# Mutating a nanobody against a PTS subunit IIA

The target was subunit IIA of a lactose/cellobiose phosphotransferase system (PTS) transporter from Bacillota, possibly just one domain of it.

Target sequence: MNIHENAFSIILHSGNARSKTMQALQSAREQQFSEADNLLEEAEKEINVAHKVQTEMIQSNARGEEINLSILLIHAQDHLMTAMLAIDLAKEILLLHKDKVQK

Starting nanobody: QVQLVESGGGSVQAGGSLRLSCAASGVTNGIGGMGWFRQAPGKQREFVAAIIVNEGEIYYADSVKGRFTITRDNAKNTMYLQMDSLKPEDTAVYYCNAYVRDSEDELTKYWGQGTQVTVSS

Computed backbone of the complex, before any changes:
């Protein structure tokens, strides 16, 4: 498996997850909560694809297989981590929007 | 069906230039990113360059930085690789790679069939 193909995959799926997360927040501001929930679910599916690639690399390294680090791969990890955090925060922000309407 | 077709390969002497194209057809919901990889005989496929569409981020392998330029024509779903100051070690089959969004907005990876680039001394 090509390590740069893995990095490219992580970057793209993480970016797509972040984009869907931002769309979910826009929907939440417009009180379209079903759409916001669906978009966050889609964002999680994208992040799970990227996370699976990362998990396989970590497991390969734990088995003693060599991993060639590159700037592209390091940058891919940044995209994954920030997208994961964005999803977690967006879930909290969505709850705040839902609470505001119920009040 | 999504298809990626590379073109623009050929033979050139060292110091010369080539421009590769990768045309994506069958795209219904957009492209997330596109890239170029290459494989020389007896070697593993290696990364050359990539572009992330939404963010506009561009990445190059160290071995081609400053000599190769990746660009994309959004209207045509076509990516280009301008290769200048070519060296014999650039000889390889060059593959286009793209992540394309399906109707459910999920990304699927596609590869082209490859185009040969040969650089002679």

The site was mostly helical, with hydrophobic Phe8, Ile11, Leu12 and Leu72 among polar residues such as Glu5, Asn16, Lys20, Glu46 and His75. Numbering runs sequentially along each chain, without an antibody scheme.

All structures and outcomes here were computed, not measured. Each round was compared with the template, the best design up to that point. Mutated residues always belong to the binder.

## Round 1: I52V/D105G

Ile52 in CDR2 rested on the target's Phe8, Ile11 and Leu12. Asp105 in CDR3 made a salt bridge to Lys20 and a backbone hydrogen bond to Asn16. My read: probably a gain in predicted affinity, and both mutations were carried forward.

Val52 touched only Leu12, while the binder's Tyr59 picked up Ile11. Gly105 lost Lys20 but kept the backbone bond. Smaller residues may have let the loops settle, though the contacts alone did not explain the gain.

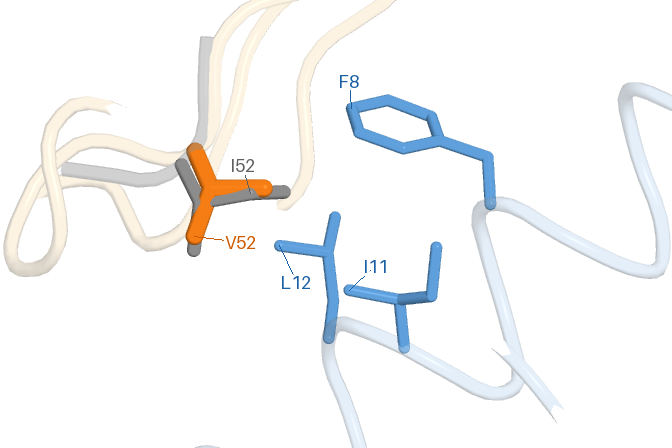
I52V beside target Phe8, Ile11 and Leu12, with the old side chain gray, the new one orange and target residues blue. Each close-up shows one of several predicted models, with close polar atoms joined by dashes; the discussion ignores those that don't recur across predictions.

## Round 2: G33A/Y59I

Gly33 in CDR1 grazed the target's Phe8 and Leu12. Tyr59 in CDR2 lay against Ile11, Leu72 and His75, hydrogen bonding to the histidine. This variant was predicted to engage the target far less strongly than the template.

No reliable binding arrangement emerged. Isoleucine lacks tyrosine's ring and hydroxyl, and alanine may have crowded a tight space.

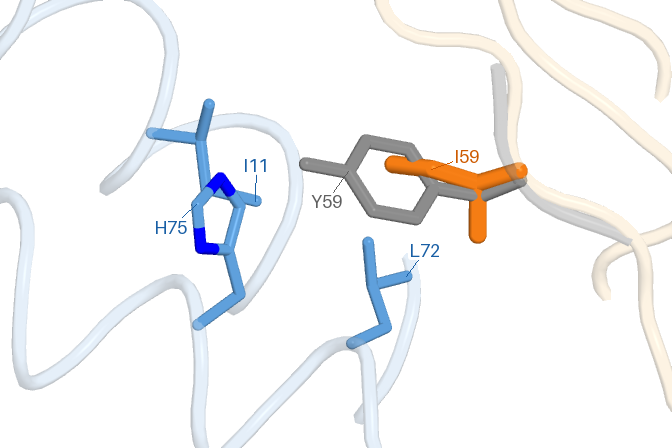
Y59I overlaid on the earlier design's pose, with target Ile11, Leu72 and His75.

## Round 3: V52N/L107V

Val52 touched the target's Leu12. Leu107 in CDR3 nestled against Leu12, His13 and Asn16, its backbone bonded to Glu46. The predicted binding outlook was strongly negative.

The complex could not be modelled with confidence. One residue became polar and the other shorter, so both plausibly weakened the hydrophobic cover over Leu12.

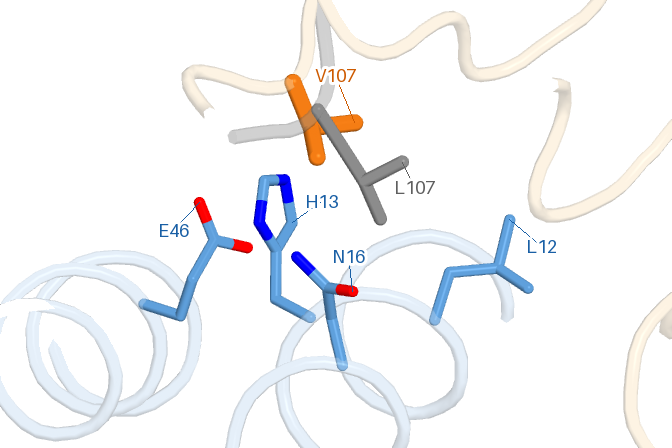
L107V overlaid on the earlier design's pose, with target Leu12, His13, Asn16 and Glu46.

## Round 4: A50E/Y59I

Ala50 in CDR2 touched the target's Phe8, and Tyr59 still spanned Ile11, Leu72 and His75. In the model, the change seemed to hurt.

Glu50 kept Phe8 and hydrogen bonded to His4. Ile59 touched Phe8 and Leu72 but lost Ile11 and His75, and several framework contacts disappeared. Contacts gained elsewhere apparently did not offset these losses or the charge placed beside Phe8.

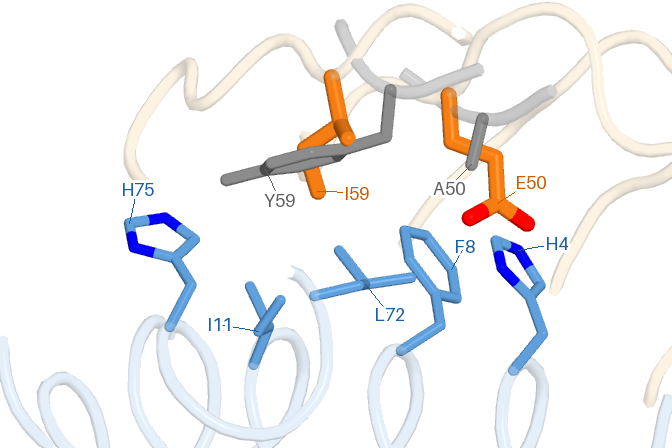
A50E and Y59I with target His4, Phe8, Ile11, Leu72 and His75.

## Round 5: G33F/Y99P

Gly33 lay at the edge of the target's Phe8 and Leu12, while Tyr99 in CDR3 covered Phe8, Ser9 and Leu12. I read this as a probable large loss in computed affinity.

The binder found no dependable placement. Proline removes an aromatic surface and constrains the backbone, and phenylalanine may not have fitted where glycine had.

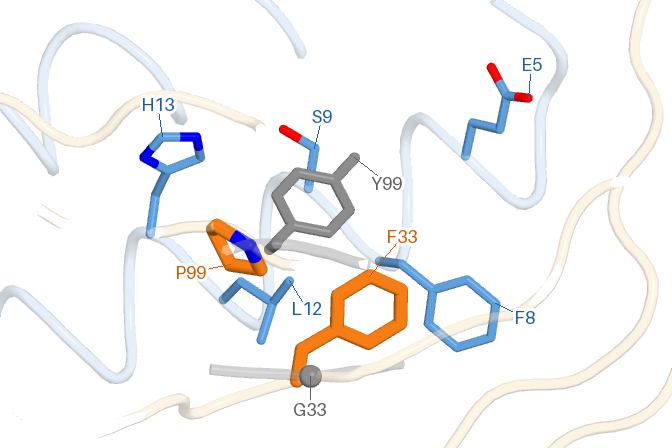
G33F and Y99P with target Glu5, Phe8, Ser9, Leu12 and His13.

## Round 6: E55L/L107N

Glu55 in CDR2 formed a salt bridge with the target's Arg18, and Leu107 sat on Leu12, His13 and Asn16. The variant's modelled engagement was much weaker than the template's.

Its position on the target was uncertain. Losing the charge pair or putting an amide against Leu12 could each have been responsible.

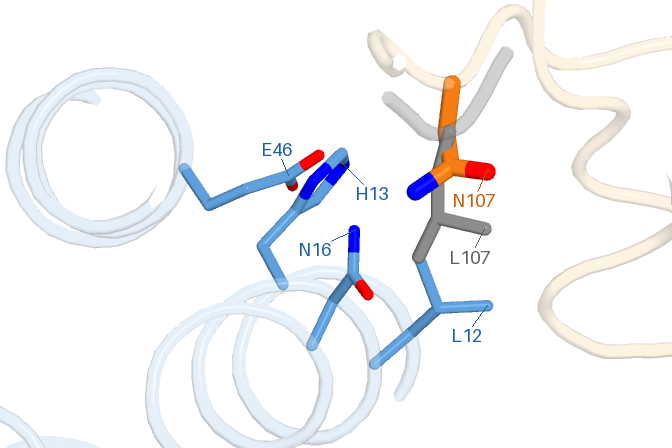
L107N with target Leu12, His13, Asn16 and Glu46.

## Round 7: E57D/Y99N

Glu57 in CDR2 hydrogen bonded to the target's His75, and Tyr99 lay across Phe8, Ser9 and Leu12. The outlook for binding, as computed, was very poor.

No trustworthy structure resulted. Aspartate has less reach than glutamate, and asparagine probably could not replace a ring on this hydrophobic patch.

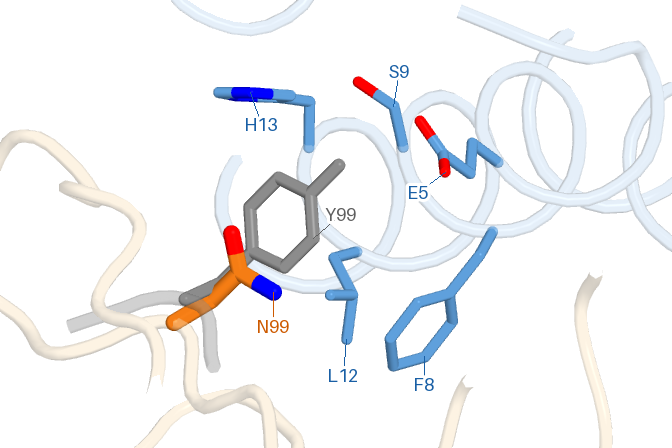
Y99N with target Glu5, Phe8, Ser9, Leu12 and His13.

## Round 8: G105I/L107N

Gly105 held the target's Asn16 through its backbone, close to where Leu107 met Leu12, His13 and Asn16. The pair appeared to hurt predicted binding badly.

The docking was again unresolved. Asn107 had now featured in two large drops, making it a suspect, though branched isoleucine may also have strained the loop.

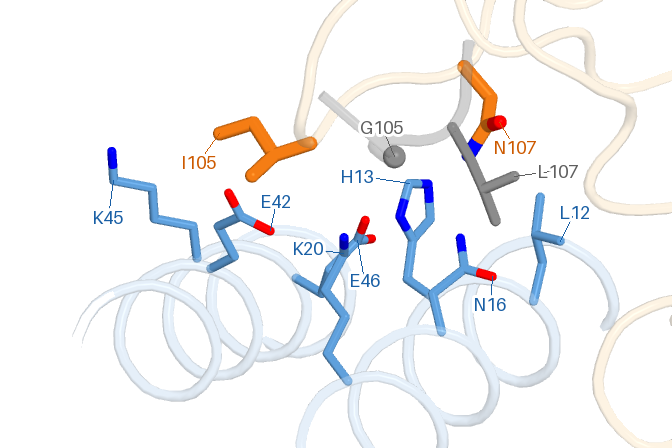
G105I and L107N with target Leu12, His13, Asn16, Lys20, Glu42, Lys45 and Glu46.

## Round 9: Y59R/Y99N

Tyr59 contacted the target's Ile11, Leu72 and His75, and Tyr99 its Phe8, Ser9 and Leu12. My reading was a likely steep fall in predicted affinity.

There was no credible complex to inspect. Replacing both rings with charged or polar groups presumably left the hydrophobic surface poorly matched.

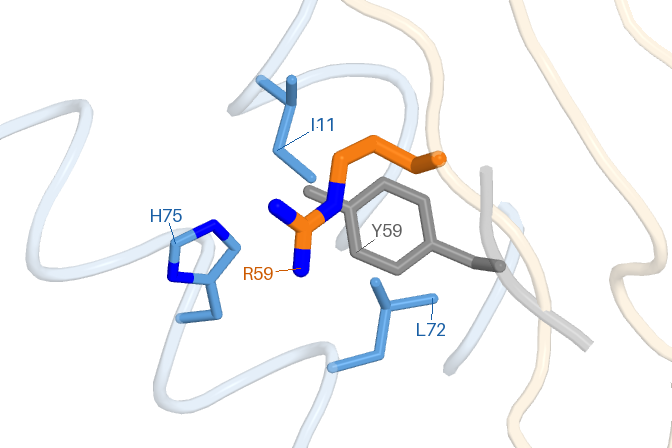
Y59R with target Ile11, Leu72 and His75.

## Round 10: V53W/G56R

Neither Val53 nor Gly56, both in CDR2, made steady contact with the target. The variant was predicted to bind more strongly than the template, and replaced it.

Trp53 and Arg56 made no steady contact either, so the interface offered no explanation. An effect on loop shape was possible.

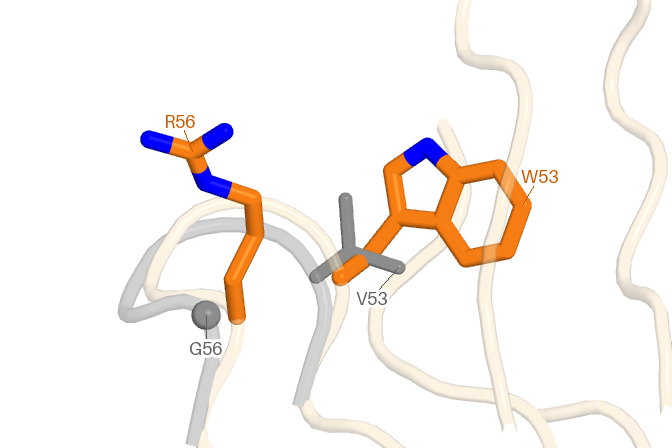
V53W and G56R, with no target residue near enough to draw.

## Round 11: Y59S/L107T

Tyr59 still met the target's Ile11, Leu72 and His75, and Leu107 its Leu12, His13 and Asn16. The predicted outlook was sharply negative.

No convincing binding mode was found. Small hydroxyl-bearing side chains probably could not fill the space left by tyrosine and leucine.

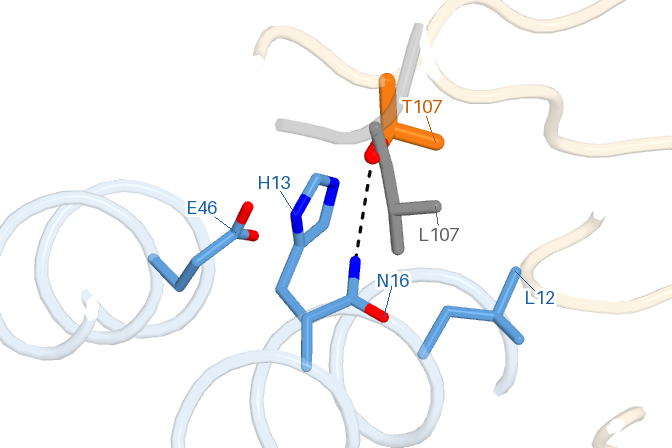
L107T with target Leu12, His13, Asn16 and Glu46.

## Round 12: E57M/E104Y

Glu57 hydrogen bonded to the target's His75, while Glu104 in CDR3 only brushed Lys20 and Glu42. The change seemed to weaken modelled binding.

Met57 lay against His79 instead, and Tyr104 found no steady partner. The lost hydrogen bond was a plausible cause, though it was not isolated.

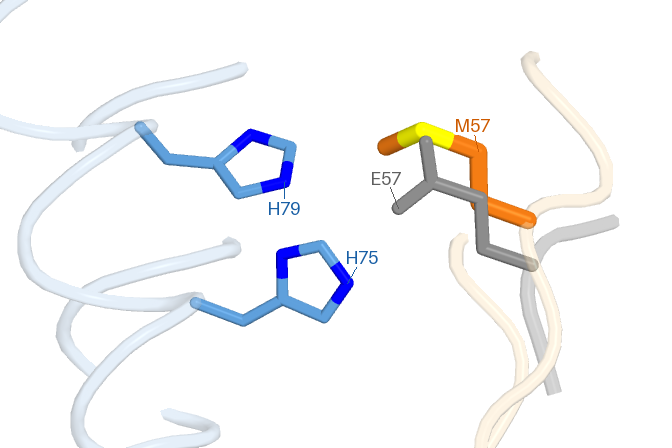
E57M with target His75 and His79.

## Round 13: V52F/N97Y

Val52 touched the target's Leu12, and Asn97 in CDR3 skimmed Phe8. My read here: probably a large loss in predicted affinity.

Phe52 reached Phe8, Ile11, Leu12 and Leu72, and Tyr97 pressed on Phe8, while the binder's Tyr59 lost Ile11. The added rings may have overfilled the interface: more contact need not mean better fit.

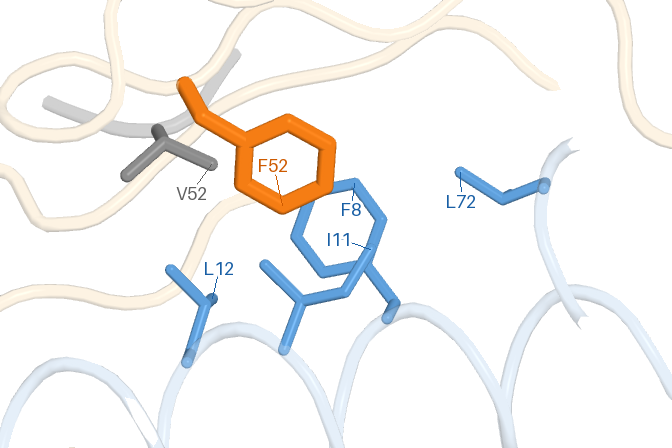
V52F with target Phe8, Ile11, Leu12 and Leu72.

## Round 14: G105L/L107D

Gly105 made its backbone bond to the target's Asn16, and Leu107 covered Leu12, His13 and Asn16. The variant was expected to engage far more weakly than the template.

The prediction gave no firm placement. Aspartate would put a negative charge against Leu12 and near Glu46, and Leu105 may have added strain.

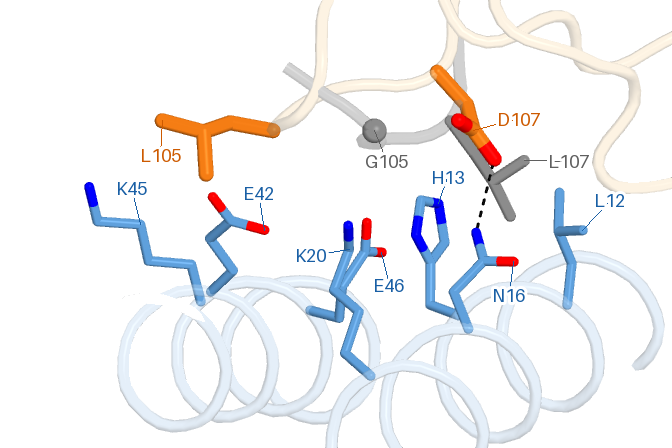
G105L and L107D with target Leu12, His13, Asn16, Lys20, Glu42, Lys45 and Glu46.

## Round 15: A50Y/E106L

Ala50 touched the target's Phe8. Glu106 in CDR3 lay against Lys45 and Glu46, close to the latter's like charge. The predicted outlook was strongly positive, and this became the template.

Tyr50 covered Phe8 and Leu12, and Leu106 rested on Glu42 and Glu46. The binder's Phe47 and Tyr59 shifted onto Phe8 as Tyr99 left it, and its Glu104 gained a backbone bond to Lys20. Better aromatic packing and relief of repulsion could both have contributed.

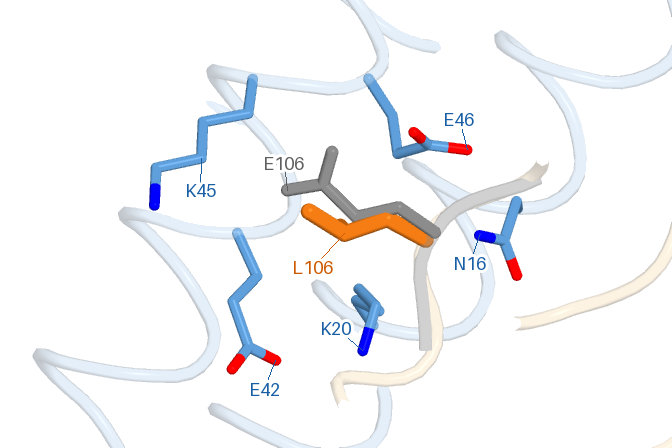
E106L with target Asn16, Lys20, Glu42, Lys45 and Glu46.

## Round 16: Y50L/G105Y

Tyr50 covered the target's Phe8 and Leu12, and Gly105 bonded to Asn16. The change appeared to reduce predicted binding.

Leu50 touched Phe8 and Leu72 but not Leu12. The binder's Phe47 and Tyr59 left Phe8, and Tyr99 returned. Tyr105 preserved the backbone bond, so disturbed packing around Phe8 seemed the likelier cause.

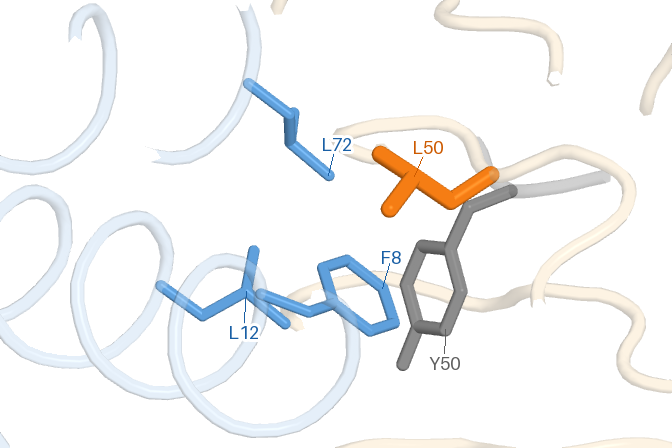
Y50L with target Phe8, Leu12 and Leu72.

## What the predictions favor

The best design came from round 15 and carried A50Y/I52V/V53W/G56R/D105G/E106L. Its interface was confidently modelled, and its predicted binding was far better than the starting nanobody's.

Final nanobody: QVQLVESGGGSVQAGGSLRLSCAASGVTNGIGGMGWFRQAPGKQREFVAYIVWNEREIYYADSVKGRFTITRDNAKNTMYLQMDSLKPEDTAVYYCNAYVRDSEGLLTKYWGQGTQVTVSS

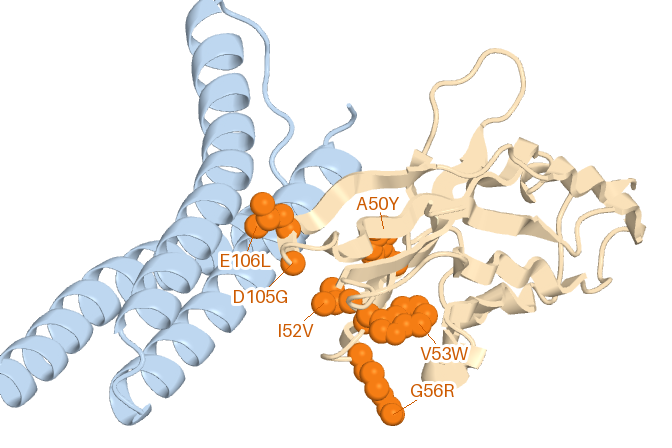
The final complex, with the target pale blue, the binder pale orange and side chains differing from the start as orange spheres.

Mutations always came in pairs, so single-position preferences remained inferences. The predictions favored hydrophobic cover over the target's Phe8 and Leu12: aromatics at binder positions 47, 50, 59 and 99, a compact valine at 52 and leucine at 107. Every variant replacing Tyr59, Tyr99 or Leu107 fared worse.

Around that core, they favored glycine at 105 and an uncharged leucine at 106, facing the target's Glu42 and Glu46. The best design also retained hydrogen bonds from Tyr59 to the target's His75 and from Arg101 to its Asn16, plus a salt bridge from framework Arg45 to its Glu5.

The changes to avoid, by these predictions, were smaller or more polar replacements at 59, 99 and 107, acids facing Glu46, and extra bulk at 33, 105, or 52 and 97 together.